# Nanobody designs against a DUF695 protein

The target is a DUF695 domain-containing protein from Nonlabens.

Target sequence: MADQIYLEDFDYFNGAKVLHYHEFATPQEVKDEFLTTLEIHALAICDYAGEETMLFYFNDDLDIVMEKEFMIPGQAKEDAATDFPGIDIQWKNK

Starting nanobody, numbered sequentially along the chain: EVQLVESGGGLVQPGGSLRLSCAASGFTFSRYRMGWFRQAPGQEREFVALILLYSDRTDYSDSAKGRFTISRDNAKNTVYLQMNSLKPEDTGVYFCAAKRPTRERFAPENIDYWGQGTQVTVSS

Modelled complex:
Amino acid sequence: MADQIYLEDFDYFNGAKVLHYHEFATPQEVKDEFLTTLEIHALAICDYAGEETMLFYFNDDLDIVMEKEFMIPGQAKEDAATDFPGIDIQWKNK
Amino acid sequence: EVQLVESGGGLVQPGGSLRLSCAASGFTFSRYRMGWFRQAPGQEREFVALILLYSDRTDYSDSAKGRFTISRDNAKNTVYLQMNSLKPEDTGVYFCAAKRPTRERFAPENIDYWGQGTQVTVSS
Repeated sequence: MADQIYLEDFDYFNGAKVLHYHEFATPQEVKDEFLTTLEIHALAICDYAGEETMLFYFNDDLDIVMEKEFMIPGQAKEDAATDFPGIDIQWKNK
Repeated sequence: EVQLVESGGGLVQPGGSLRLSCAASGFTFSRYRMGWFRQAPGQEREFVALILLYSDRTDYSDSAKGRFTISRDNAKNTVYLQMNSLKPEDTGVYFCAAKRPTRERFAPENIDYWGQGTQVTVSS
């Protein structure tokens, strides 16, 4: 049996500190800038030393498959809400 | 100072191959989407290839699909374009481009940094 890896176990992705995260109970779909439909299992909002905020989108192996940059976490949360209409994203804090 | 320095261009016969390199400095390479555009005389710069930050996700123009491969090496701050089965219509100046992963599309008007270009000439 392979050990499960949970998003909450990570404090950093690519040097950016995890601030907020959400794991979807059911995988969700989003289109990237190439209009390719991606299957998303989790989201993280991460911070580079308080300068810029990253929204990372994860597949089921916790690989980053899409990313967006924002000035502040609130913008990232708003953008995530528009990507997943009808989904109540309950951000957990780290 | 930000620099993108392309290399690997040259003269090649139809059907030949070239590998372009773009060495980056002056910015945090791993935080940027990287890609290639090309420009023939009298034409606008056109999209060739794009590679994302943290995945193997890539995109190509219709003319490049199946012939060109973009890759990146974050440890070397370098992006590559392997061009196979080259045709005369691939002739032009090839530009390395870097863009922050904002909501804007990877398009010439949205590029943060450009290289100075390297000439590729496909002729017999």

All structures and all gains or losses in binding described here are computed, not measured.

## Across the CDR loops

Design 1. What happens when the binder changes Y to F at position 54 and R to H at position 57 in CDR2, and R to K at position 100 in CDR3? The starting nanobody, our working design, has no reliable pose, so its contacts are unknown.

Prediction: The changes are computed to be unfavorable. This variant cannot be placed reliably either, so no contact explains the result.

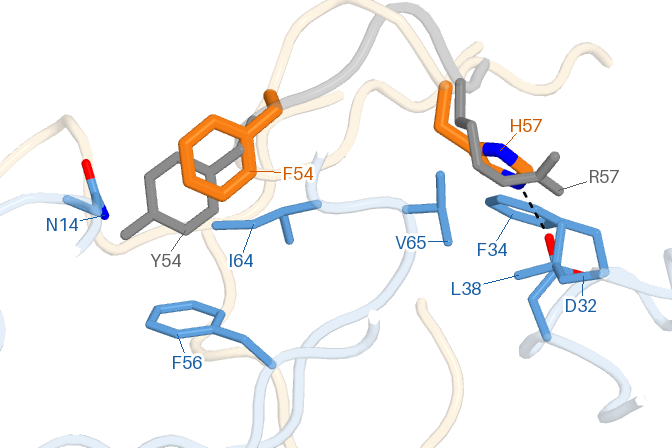
Y to F at position 54 and R to H at position 57 near target F34, F56 and V65, with old side chains gray, new ones orange and target residues blue. Each close-up shows one of several predicted models, with close polar atoms joined by dashes; the discussion ignores those that don't recur across predictions.

Design 2. How does the starting nanobody respond to R to Q at position 31 in CDR1 and P to N at position 101 in CDR3?

Prediction: The pair is inferior by the score. It removes a positive charge and a backbone restraint, but the pose stays uncertain and neither loss can be singled out.

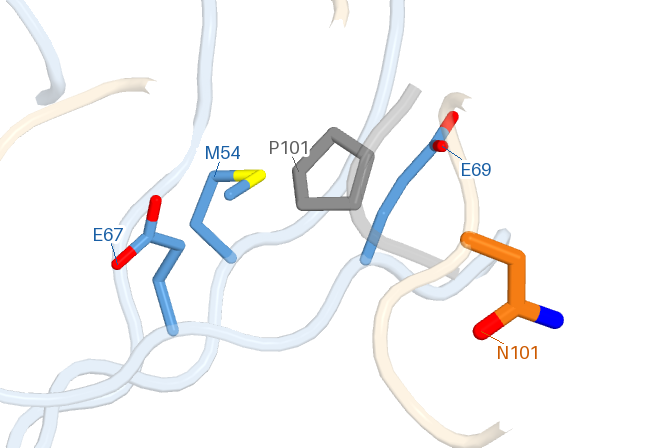
P to N at position 101, with target M54, E67 and E69.

Design 3. What about L to I at position 53 in CDR2, together with P to S at position 101?

Prediction: These changes are predicted to destabilize the complex. No dependable structure emerges to show why.

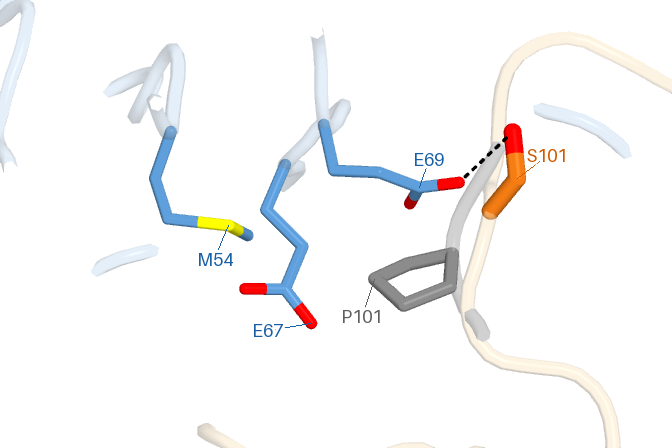
P to S at position 101, beside target M54, E67 and E69.

Design 4. What does R to F at position 57 do alone, trading a charge for an aromatic ring?

Prediction: The trade is computed to be unfavorable, and where the ring would sit remains unclear.

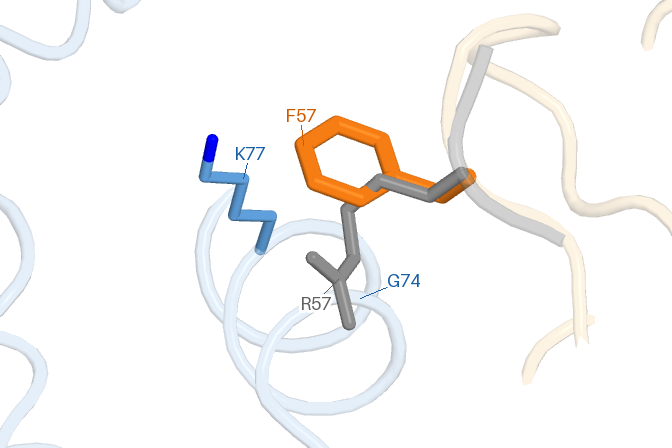
R to F at position 57 near target G74 and K77, with the old binder laid onto the new pose.

Design 5. What follows from S to H at position 30 in CDR1, with R to Y at positions 103 and 105 in CDR3?

Prediction: By the score, this design is inferior to the start. Its placement is too doubtful to assign partners to the new rings.

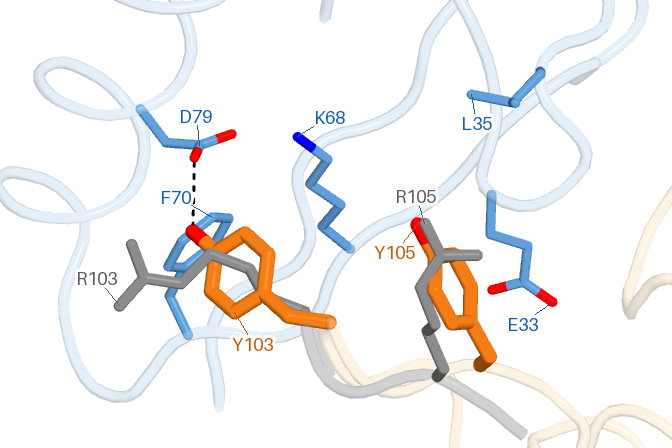
R to Y at positions 103 and 105, with target E33, F70 and D79.

Design 6. How does CDR3 take R to Y at position 100 and R to H at position 105?

Prediction: Replacing these arginines is predicted to destabilize the complex. Losing positive charge might hurt against so acidic a target, though there is no trustworthy pose to support that idea.

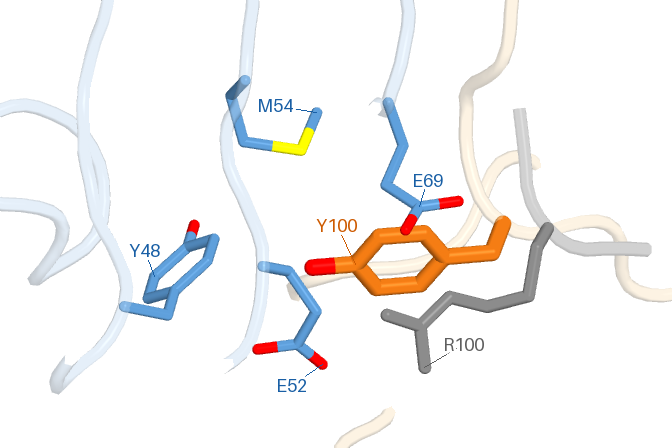
R to Y at position 100, with target Y48, E52, M54 and E69.

Design 7. What if CDR3 instead receives R to N at position 100 and F to K at position 106?

Prediction: The combination is computed to be unfavorable, again without a settled pose. The starting nanobody remains the working design.

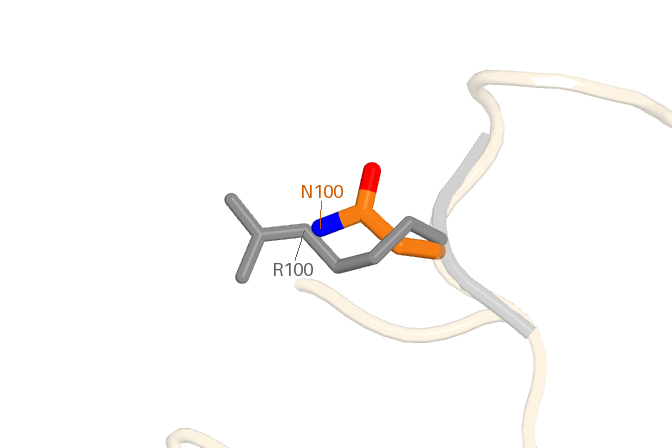
R to N at position 100, with the old binder laid onto the new pose and no target residue near enough to draw.

Design 8. What comes of pairing L to A at position 53 with R to F at position 57, where neither old residue has known contacts?

Prediction: The modelled interface improves greatly, and this becomes the working design. A defined pose appears, in which binder A53 hydrogen-bonds through its backbone to target E67, and binder F57 rests against target L38 and V65. Since F57 alone is unfavorable in design 4, the alanine matters, at least in this pairing. Its small size may let CDR2 settle against the target strand, bringing the ring to a hydrophobic patch.

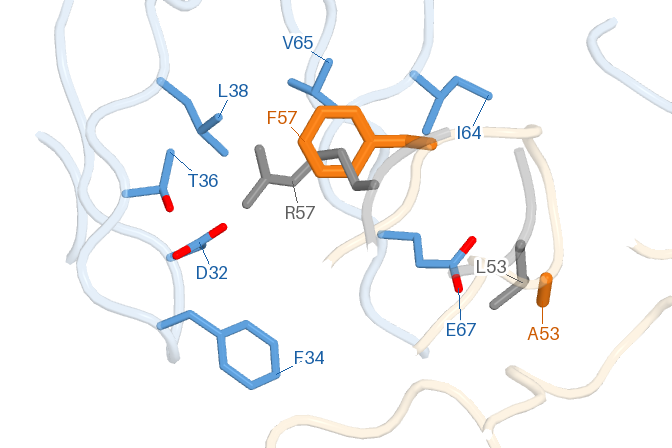
L to A at position 53 and R to F at position 57, with target L38, V65 and E67.

## Around the target's glutamates and V65

Design 9. Binder R33 in CDR1 only grazes target E33 and E67. What is the effect of R to K at position 33?

Prediction: Lysine is inferior by the score, so arginine stays. The lysine lies against target E67 and preserves the charge, so the contacts offer no clear explanation. Arginine's longer reach and broader tip may better suit a place between glutamates.

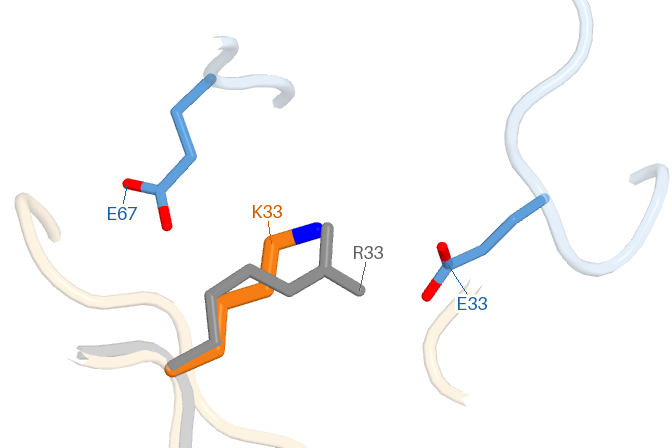
R to K at position 33, with target E33 and E67.

Design 10. Binder R31 touches target Y48 and forms salt bridges with E51 and E52, while binder R100 pairs with target E52 and E69. Binder Y54 lies on target M54 and F56, hydrogen-bonds to E52, and bonds through its backbone to N14 and E67. What follows from R to K at position 31, Y to Q at position 54 and R to Y at position 100?

Prediction: The set is predicted to destabilize the complex severely and is dropped. The pose becomes uncertain. Glutamine lacks the ring and tyrosine cannot form salt bridges, so both changes plausibly contribute, though neither is isolated.

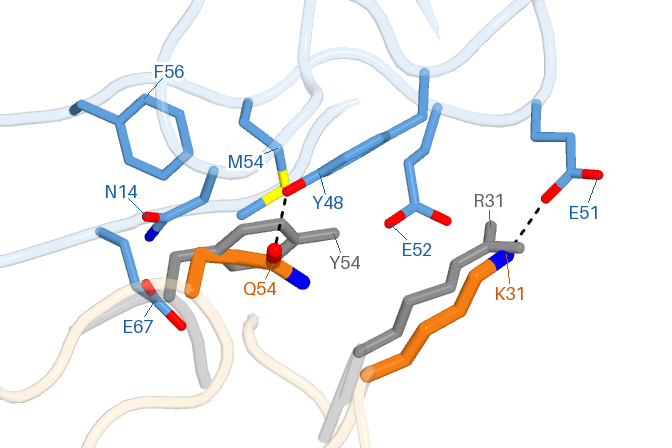
Y to Q at position 54 and R to K at position 31, with target Y48, E51, E52, M54 and F56.

Design 11. Binder L52 in CDR2 nestles against target V65 and E67. How does R fare there, in the single change L to R at position 52?

Prediction: It is computed to be highly unfavorable, and leucine is retained. The binder no longer has a well-defined placement. Despite the nearby glutamate, this spot probably needs compact hydrophobic packing that a long, charged side chain cannot supply.

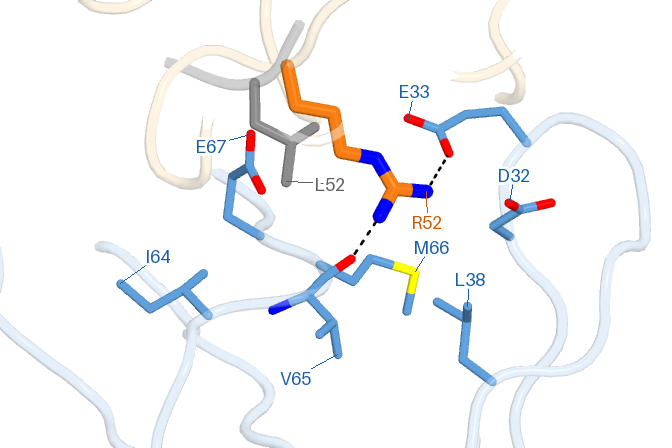
L to R at position 52, with target I64, V65, M66 and E67.

Design 12. Binder L52 contacts target V65 and E67, and binder R105 leans on target E33. What about L to N at position 52 with R to H at position 105?

Prediction: The modelled interface deteriorates sharply, and neither change is kept. Binder H105 still meets target E33, but binder N52 touches only target E67. Nearby, binder S55 loses its hydrogen bond to the backbone of target I64, and binder F57 leaves target L38. A polar residue at 52 may loosen CDR2, although the histidine could share the blame.

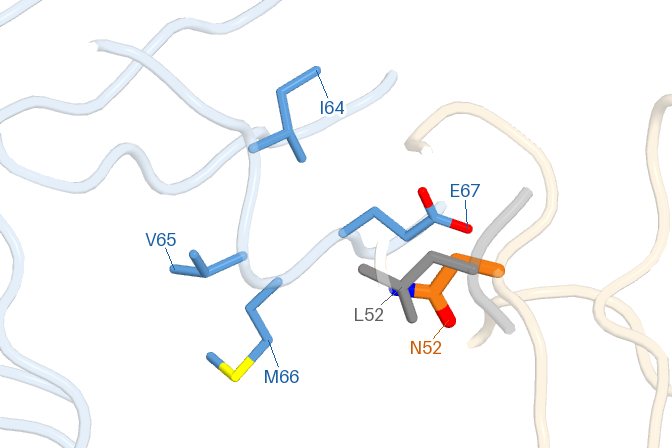
L to N at position 52, beside target I64, V65, M66 and E67.

## CDR3 beside target F70

Design 13. Binder R103 lies against target F70 and D79, forming a salt bridge with the latter. What does R to V at position 103 do?

Prediction: Valine is predicted to stabilize the complex and joins the working design. It keeps the contact with target F70, and binder T102 now reaches target E69. The salt bridge is apparently dispensable, perhaps because a short, branched side chain meets the aromatic ring with less cost in flexibility and desolvation.

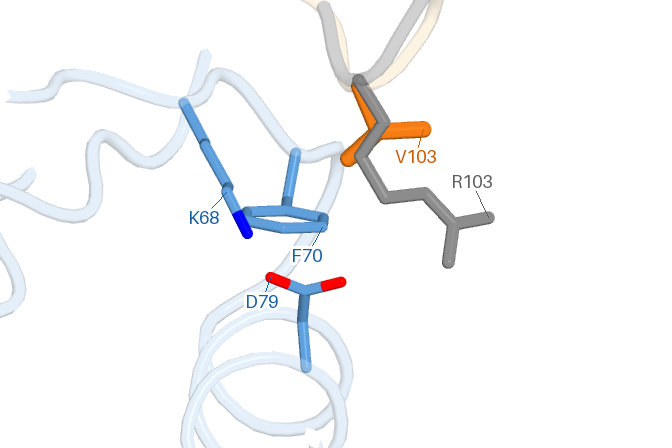
R to V at position 103, with target K68, F70 and D79.

## The target's strands and its E33–F34 loop

Design 14. With V103 in the binder, its L52 still sits on target V65 and E67. What does L to R at position 52 give in this setting?

Prediction: The result is far inferior by the score and is set aside. As in design 11, no reliable pose remains, which suggests that the preference for leucine holds with either residue at 103.

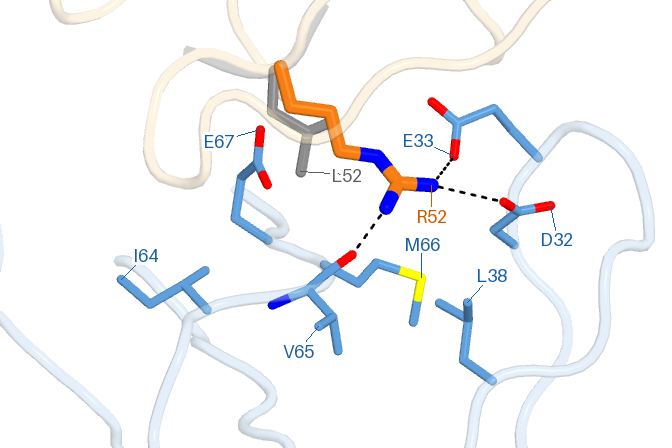
L to R at position 52, among target L38, I64, V65 and E67.

Design 15. Binder F57 covers target L38 and V65, and binder R100 forms salt bridges with target E52 and E69. What results from F to W at position 57 and R to N at position 100?

Prediction: Together they are computed to be strongly unfavorable, leaving the working design unchanged. Binder W57 touches target D63 and V65, while binder N100 merely brushes target E69. The lost salt bridges are a likely cause, but the larger ring may also fit poorly.

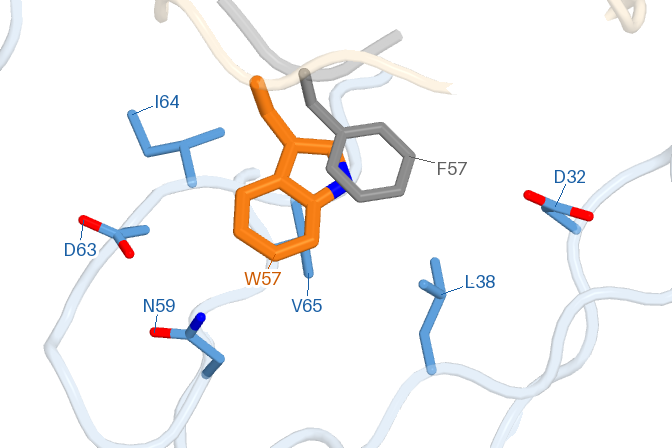
F to W at position 57, with target L38, D63 and V65.

Design 16. In the working design, binder R33 now forms a salt bridge with target E33 and rests on E67. What happens with R to N at position 33?

Prediction: Asparagine is predicted to destabilize the complex greatly, so arginine stays. The pose becomes unreliable. A short, neutral side chain presumably cannot engage the glutamates, consistent with the milder penalty for lysine in design 9.

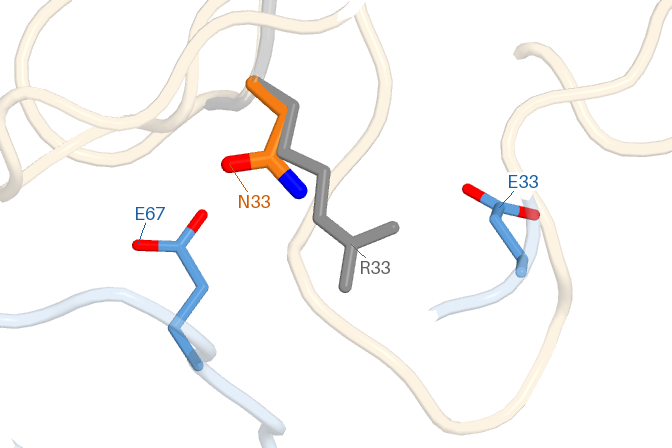
R to N at position 33 near target E33 and E67, with the variant laid onto the earlier design's pose.

Design 17. Binder Y54 hydrogen-bonds to target E52 and lies on M54 and F56. Binder D59 in CDR2 touches target F34, close to the like charge of target D32, and binder R105 contacts target E33. What follows from Y to F at position 54, D to V at position 59 and R to Y at position 105?

Prediction: The modelled interface improves, and all three changes are kept. Binder F54 gives up the bond to target E52 but adds contact with Y48, retaining its other packing and its backbone bonds. Binder V59 stays on target F34, and binder Y105 on target E33. Elsewhere, binder F57 and T102 lose touch with target L38 and E69, respectively. Relief of charge repulsion and added aromatic packing may outweigh these losses, but no single change can take the credit.

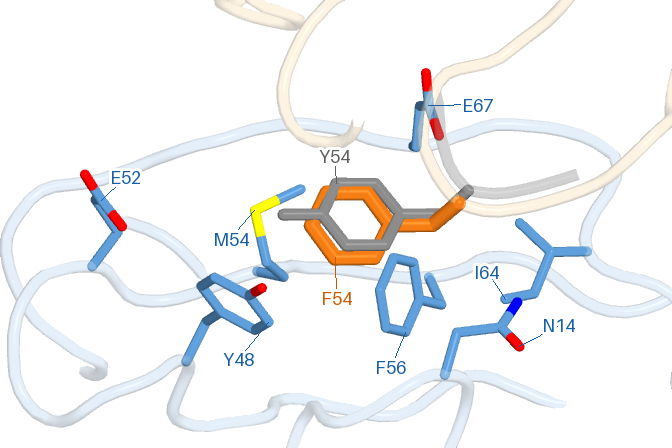
Y to F at position 54, with target Y48, E52, M54 and F56.

## The whole interface

Design 17 is the best of the series, far superior to the start by the score and with a confidently predicted interface.

Its sequence: EVQLVESGGGLVQPGGSLRLSCAASGFTFSRYRMGWFRQAPGQEREFVALILAFSDFTVYSDSAKGRFTISRDNAKNTVYLQMNSLKPEDTGVYFCAAKRPTVEYFAPENIDYWGQGTQVTVSS

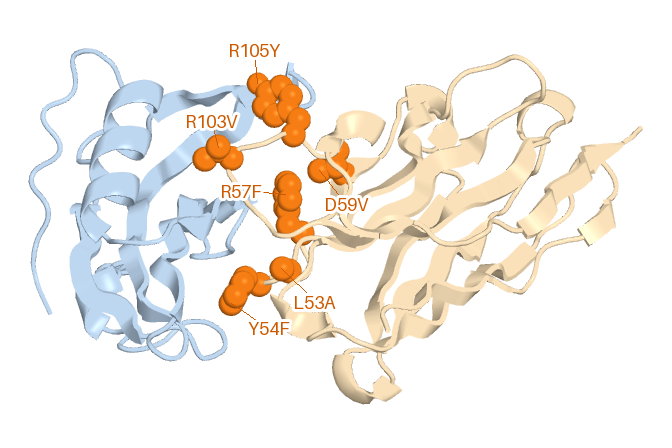
The final complex, with the target pale blue, the binder pale orange and side chains that differ from the start as orange spheres.

The predictions favor arginines facing the target's glutamates: binder R31 and R100 pair with target E52 and E69, and binder R33 with target E33. The evidence is most direct at position 33, where even lysine falls short. Charge is not favored everywhere, however, since valine outperforms arginine at binder position 103, beside target F70.

In CDR2 they favor leucine at 52 against target I64, V65 and E67, a small alanine at 53 paired with phenylalanine at 57, and an aromatic ring at 54 over target Y48, M54 and F56. Binder V59 joins framework F47 and L50 in a hydrophobic cluster around target F34. Hydrogen bonds involving backbone atoms, made by binder A53, F54, S55, P101 and F106, complete the modelled interface.

The predictions argue against arginine or asparagine at binder position 52 and against a shorter or neutral side chain at 33. Replacing binder R100 also looks unwise: every design that does so is computed to be unfavorable, although each carries other changes too.